Q: The target is a bacterial polymerase beta nucleotidyltransferase domain-containing protein: MLDIQPQHLVIVQQILQTYLPNYEVWAFGSRVKGTATTFSDLDLVIISEQPLDLRTLCQVENAFSESDLPYTVDVVDWVATSQKFQQIIKQKYVVIQAKSS

The starting binder is a nanobody: QVQLQESGGGLVQPGGSLRLSCAASGFTFSDDVMYWVRQAPGEGREWVSVIDVGGDTTYYADSVKGRFTIARDNVKNTLYLLMDSLKSDDTAVYYCAANIHNEERGKIDQHWGQGTQVTVSS

The predicted pose of the binder on its target:
Amino acid sequence: MLDIQPQHLVIVQQILQTYLPNYEVWAFGSRVKGTATTFSDLDLVIISEQPLDLRTLCQVENAFSESDLPYTVDVVDWVATSQKFQQIIKQKYVVIQAKSS
Amino acid sequence: QVQLQESGGGLVQPGGSLRLSCAASGFTFSDDVMYWVRQAPGEGREWVSVIDVGGDTTYYADSVKGRFTIARDNVKNTLYLLMDSLKSDDTAVYYCAANIHNEERGKIDQHWGQGTQVTVSS
């Protein structure tokens, strides 16, 4: 289960829908593993099929930084992640934005 | 201490070629996805090419497809970008970059070199 307050999840989903509307996005890390504290980062990975536009990633990171969230949101591009780390993420994640149906 | 050092930039005429190199140290180079990023004056950074750990899978931005080739040498810990048919629009600082898995933090940390200038001008 994702350890995030509902009002924070709405903010996250609105930002993702604004800049990355066509991507599946997973949460991983401490907020998924049950080891998060109040100020732990939220770790997100964008399930891409080719490298993401770095300007788009910068816009997303800026949007999170300017939001009312009380912690940092780290965003990672799946394609730019080694297969070793991809397997670690696959062990435990929560889908927070599905590909459009 | 991760170090990425680019070299091979310079001034070249349109249609010319350059080979960029990136010497890597301070991490296990063969375990990480590597990429080239560029930044033109007054613009944001733009990914150019990405290569997987084994070198079997490569990606190219549409603007460089068919003209640029990425390669890696996991024995020498060196990343390469062969640039052919250079255009004025390719003028930028080119950065070598790595996404390194930080096991202590359980995160991926992105590291950058200092960049090498490529100028394509008649």

How does it sit on the target?

A: The structures and binding changes here are all computed, with nothing measured in a lab. Numbering runs sequentially along each chain, not by an antibody scheme.

In the binder's CDR3 loop, K107 forms salt bridges with target D41, D43 and D74, and E103 with target K84. Binder I108, H101 and N99, along with V33 in CDR1, meet the target between V76 and F85. CDR2 residues V50 and Y59 and framework residues V37 and W47 cover the area around target P51 and L54, while framework E43 pairs with target R55.

Q: What does H101V do in CDR3, where the histidine rests on target F85?

A: Predicted binding is about the same, so the parent sequence, the best design so far, stays. Valine also touches F85, suggesting that this contact needs no ring on the binder's side.

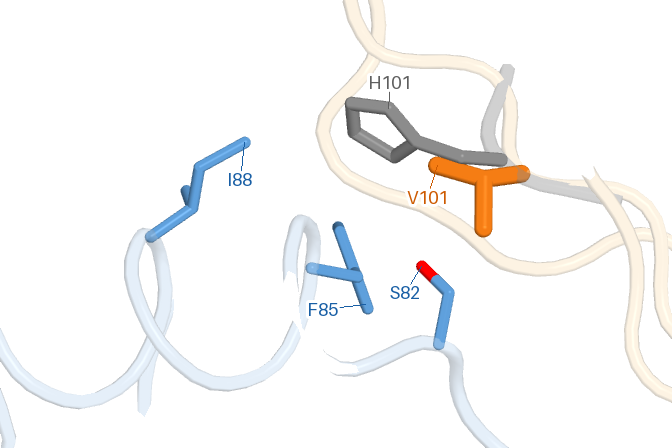
H101V is shown with the old side chain in gray, the new one in orange, and target S82, F85 and I88 in blue. In every panel, a dashed line is a polar contact in that particular model; a bond that most other predictions lack is treated as absent in the text.

Q: And H101P, at that same contact with target F85?

A: Predicted binding is weaker, and histidine stays. No reliable pose emerges, but proline restricts the backbone and lacks an amide hydrogen, so it may distort the loop.

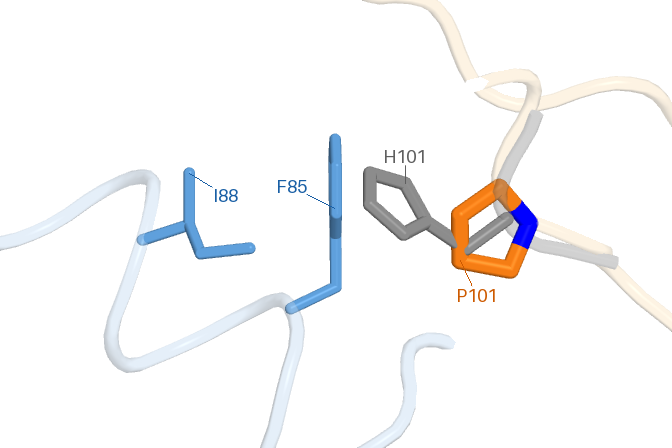
H101P is shown with target F85 and I88.

Q: Binder I108 nestles among target V76, T81 and F85. What about I108W?

A: Predicted affinity is lower, so isoleucine remains. The variant's placement is uncertain. Tryptophan is hydrophobic too, but its broad rings may not fit that space.

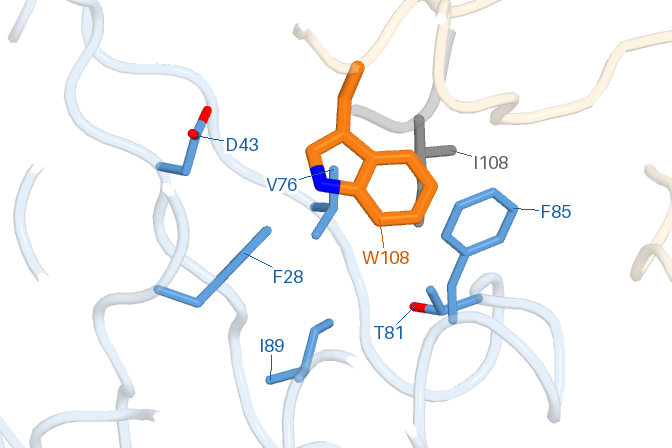
I108W appears among target F28, D43, V76, T81, F85 and I89.

Q: V50W+I108F changes that position along with V50, which lies against target P51. How does it fare?

A: The pair has weaker predicted binding and is dropped. With no dependable pose, crowding by the larger aromatic side chains is only an inference, and either substitution could be responsible.

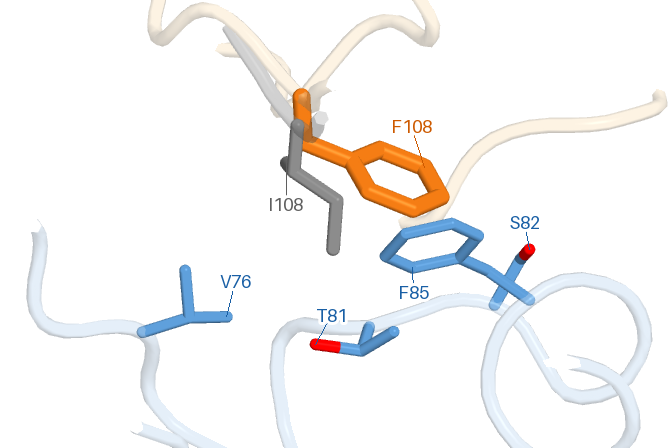
I108F is laid onto the earlier design's pose, with target V76, T81, S82 and F85.

Q: What about N99A+D109K in CDR3? N99 hydrogen-bonds to the backbone of target A80, and D109 has no lasting target contact.

A: Predicted binding is stronger, and this becomes the parent sequence. A99 only grazes target A80, and K109 finds no regular partner. Binder H101, however, gains packing against target T81 and a hydrogen bond to the backbone of target S82. The loop may settle differently, though neither substitution can be credited alone.

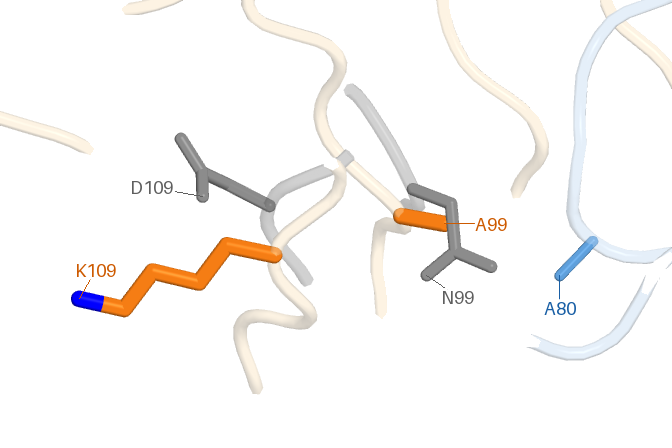
N99A+D109K is shown with target A80.

Q: Binder V33 now rests on target A80, and K107 bridges target D41, D43 and D74. What does V33I+K107R do?

A: Predicted affinity is far lower, and neither change is kept. The complex cannot be modelled with confidence. Both substitutions preserve chemical character while adding bulk, so a tight fit at either site might be disturbed.

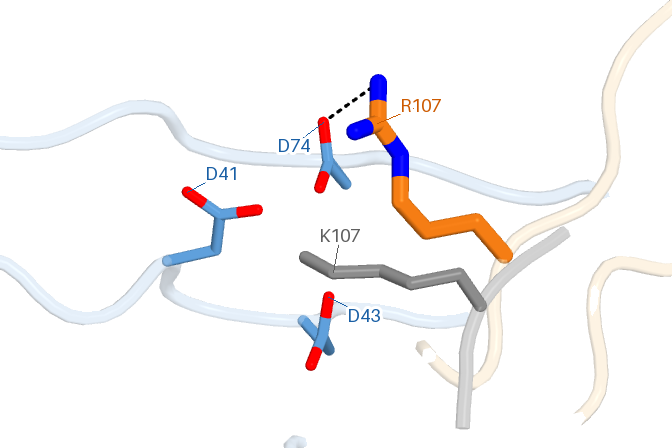
K107R is shown beside target D41, D43 and D74.

Q: In CDR2, Y59 lies across target Q50, P51 and V79. What happens with Y59Q?

A: Predicted binding is much weaker, so tyrosine stays. There is no trustworthy pose, but a flexible, polar glutamine probably cannot replace a flat ring against proline and valine.

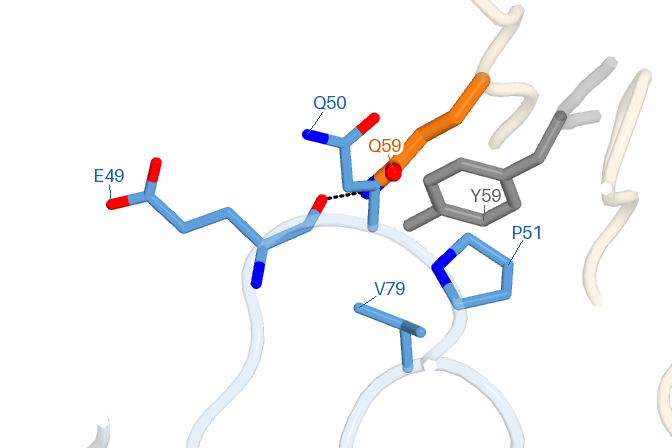
Y59Q appears with target E49, Q50, P51 and V79.

Q: Binder H101 now touches target T81, S82 and F85, with that backbone hydrogen bond to S82. How does H101S compare?

A: Predicted affinity is essentially unchanged, and the parent sequence stands. Serine retains only the F85 contact, which suggests that the histidine's additional contacts are dispensable.

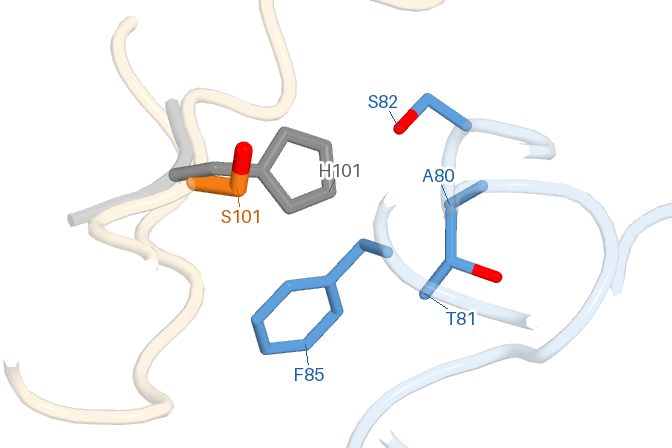
H101S is shown with target A80, T81, S82 and F85.

Q: G106 in CDR3 just brushes target F28, D43 and F85. What does G106R bring?

A: It makes little difference to predicted binding and is not adopted. Arginine packs against target K33, F85 and I88, but brings its positive charge near that of K33. The packing and repulsion may cancel.

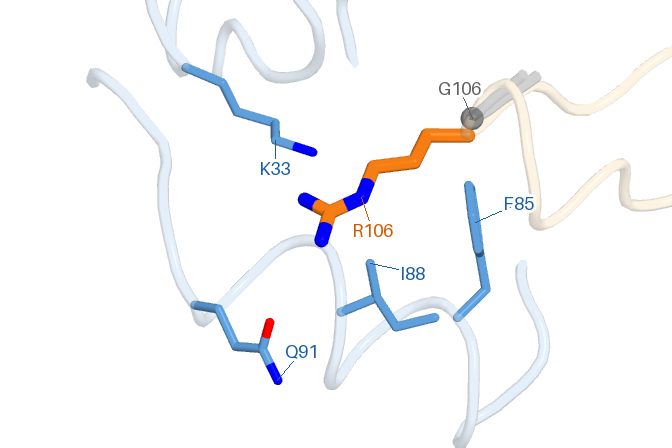
G106R appears with target K33, F85, I88 and Q91.

Q: What about G54S, at a CDR2 position with no consistent target contact?

A: Predicted affinity is higher, so G54S joins N99A+D109K in the parent sequence. Serine makes no consistent contact either, leaving the gain unexplained by the interface. It might steady the loop, being less flexible than glycine.

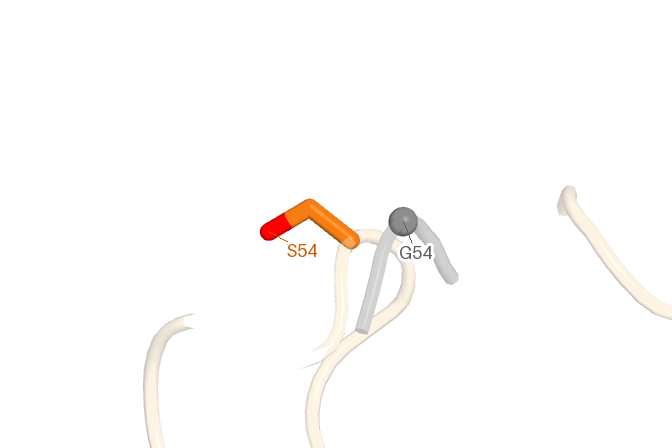
G54S is shown with no target residue close enough to draw.

Q: What does V33I do by itself, where the valine meets target A80?

A: It gives far weaker predicted binding and is discarded. No convincing pose results, but there may be no room for even one extra carbon. This could also account for V33I+K107R, so that pair says little about arginine.

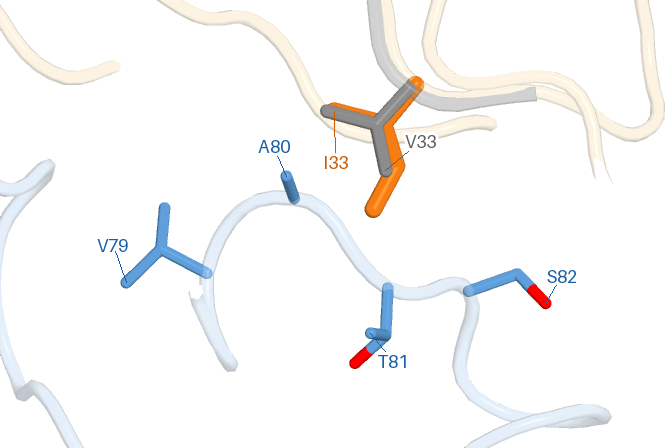
V33I is laid onto the earlier design's pose, with target V79, A80, T81 and S82.

Q: And Y59K, replacing the ring that covers target Q50, P51 and V79?

A: Predicted affinity is much lower, and tyrosine is retained. The binding arrangement is unresolved. Like glutamine, lysine offers length without a flat face, which may be what this patch needs.

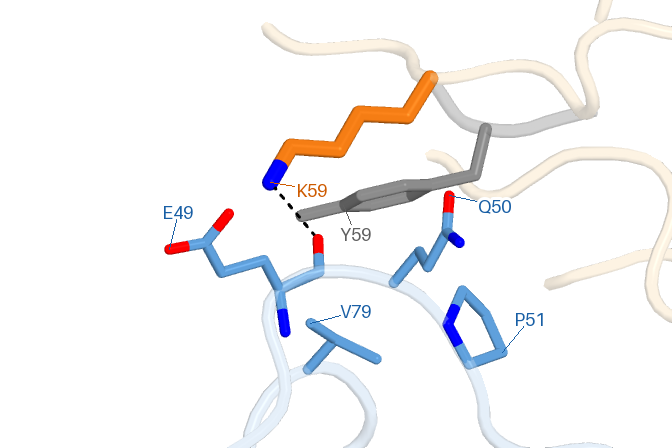
Y59K is shown with target E49, Q50, P51 and V79.

Q: In the parent sequence, Y35 of CDR1 leans on target A80, and G106 skims target F28 and F85. How does Y35R+G106R do?

A: Predicted binding is weaker, so the pair is set aside. R35 loses the A80 packing and only grazes target L54 and D77. R106 touches target I88 and K33, again bringing like charges together. Since G106R alone is neutral in the previous parent sequence, Y35R is the likelier cause.

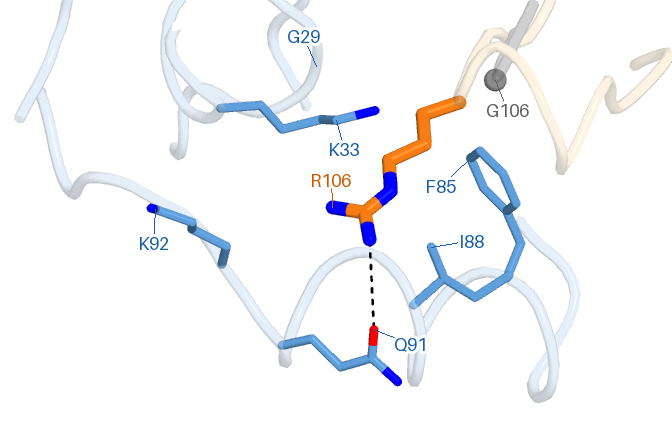
G106R appears with target G29, K33, F85, I88, Q91 and K92.

Q: Y59N+E103D changes both the ring on target Q50, P51 and V79 and the glutamate paired with target K84. What follows?

A: Far lower predicted affinity leaves the parent sequence in place. No pose is reliable enough to read. Losing the ring could suffice, given the other Y59 variants, although the shorter aspartate might also struggle to reach K84.

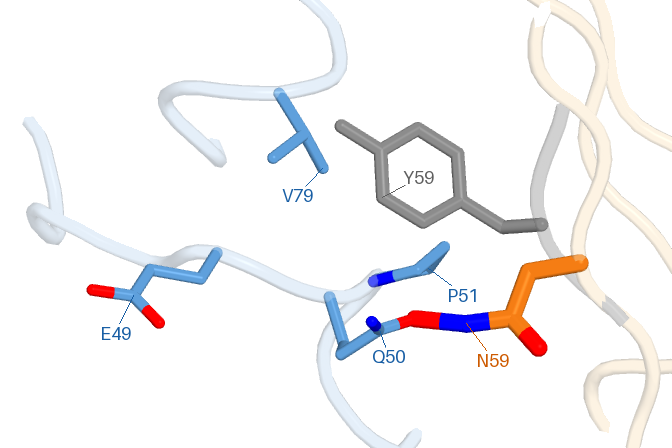
Y59N is shown with target E49, Q50, P51 and V79.

Q: N102 in CDR3 has no regular partner on the target. Does N102D matter?

A: Predicted binding stays about level, and asparagine is kept. Aspartate finds no partner either, so the added charge probably has little to act on.

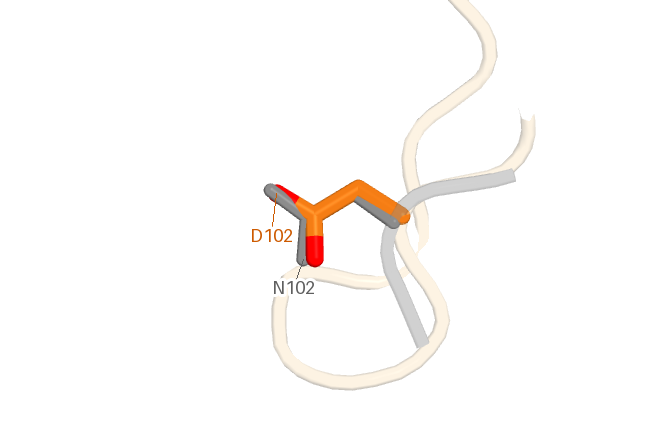
N102D is shown with no target residue within drawing range.

Q: What about Q110M, where the CDR3 glutamine lightly touches target A80?

A: Predicted binding is much stronger, and Q110M enters the parent sequence. Methionine makes no persistent target contact, so the contacts do not explain the gain. An effect on the shape of CDR3 is possible but speculative.

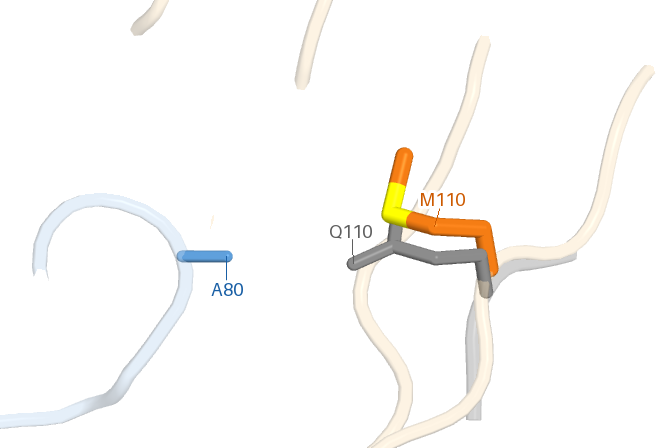
Q110M is shown with target A80.

Q: How about Y59F+I108N? Binder Y59 covers target Q50, P51 and V79, while I108 sits against target V76, T81 and F85.

A: This variant has far lower predicted affinity and is not carried forward. Its placement is unclear. A polar asparagine plausibly suits the largely hydrophobic patch poorly, but losing the tyrosine hydroxyl could matter too.

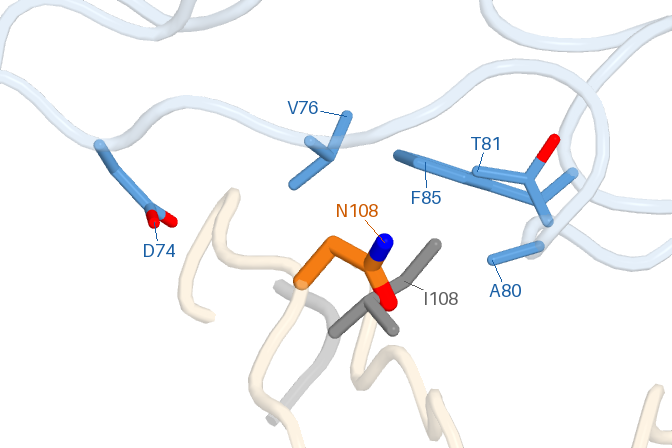
I108N appears with target D74, V76, A80, T81 and F85.

Q: And H101V+K107R, with the histidine on target T81, S82 and F85 and the lysine bridging target D41, D43 and D74?

A: Predicted binding is far weaker, so the parent sequence holds. V101 keeps only target F85, while R107 bridges target D41 and D74 but loses D43. Because H101V and H101S are each neutral in earlier parent sequences, suspicion falls on arginine, whose broad tip may fit the acidic cluster less well. K107R is never tested alone, however.

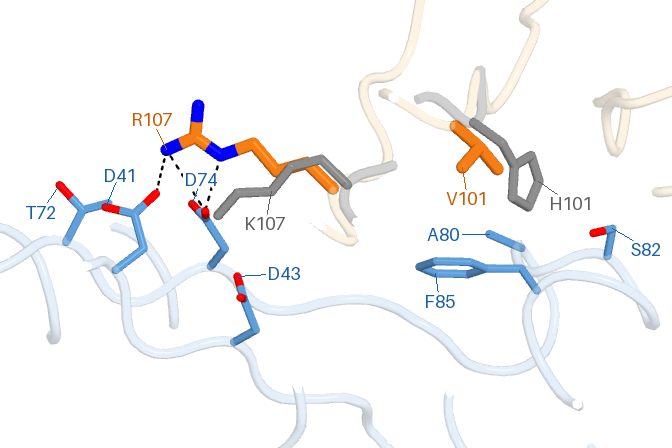
H101V+K107R is shown with target D41, D43, T72, D74, A80, S82 and F85.

Q: Which design comes out best overall?

A: It is G54S+N99A+D109K+Q110M, which has a confidently modelled interface and far stronger predicted binding than the start: QVQLQESGGGLVQPGGSLRLSCAASGFTFSDDVMYWVRQAPGEGREWVSVIDVSGDTTYYADSVKGRFTIARDNVKNTLYLLMDSLKSDDTAVYYCAAAIHNEERGKIKMHWGQGTQVTVSS

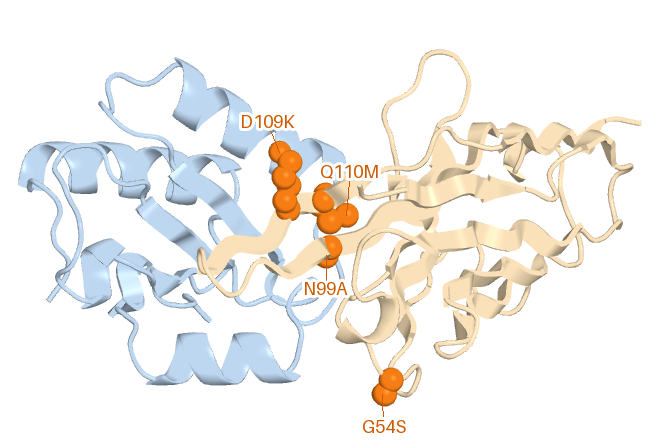
The whole final complex shows the target in pale blue and the binder in pale orange, with side chains that differ from the start as orange spheres.

Q: What does this target want from a binder?

A: The predictions favor keeping the main contacts intact. Binder position 59 carries a tyrosine over target Q50, P51 and V79, flanked by binder W47 and V50 on target P51 and binder V37 on target L54. Target A80 is met by a compact valine at 33, tyrosine at 35 and alanine at 99. A medium-sized aliphatic side chain at 108 suits target V76, T81 and F85. Lysine at 107 serves the target's three aspartates, and glutamate at 103 pairs with target K84, though neither is changed in isolation. Position 101 is more tolerant, accepting histidine, valine or serine.

The predictions disfavor extra bulk at 33, tryptophan at 108, flexible polar replacements at 59, proline at 101, and probably arginine at 35 or 107. The predicted gains come from positions with little or no target contact, namely serine at 54, methionine at 110, and alanine at 99 together with lysine at 109, so the loop residues around the main contacts look the most promising to vary.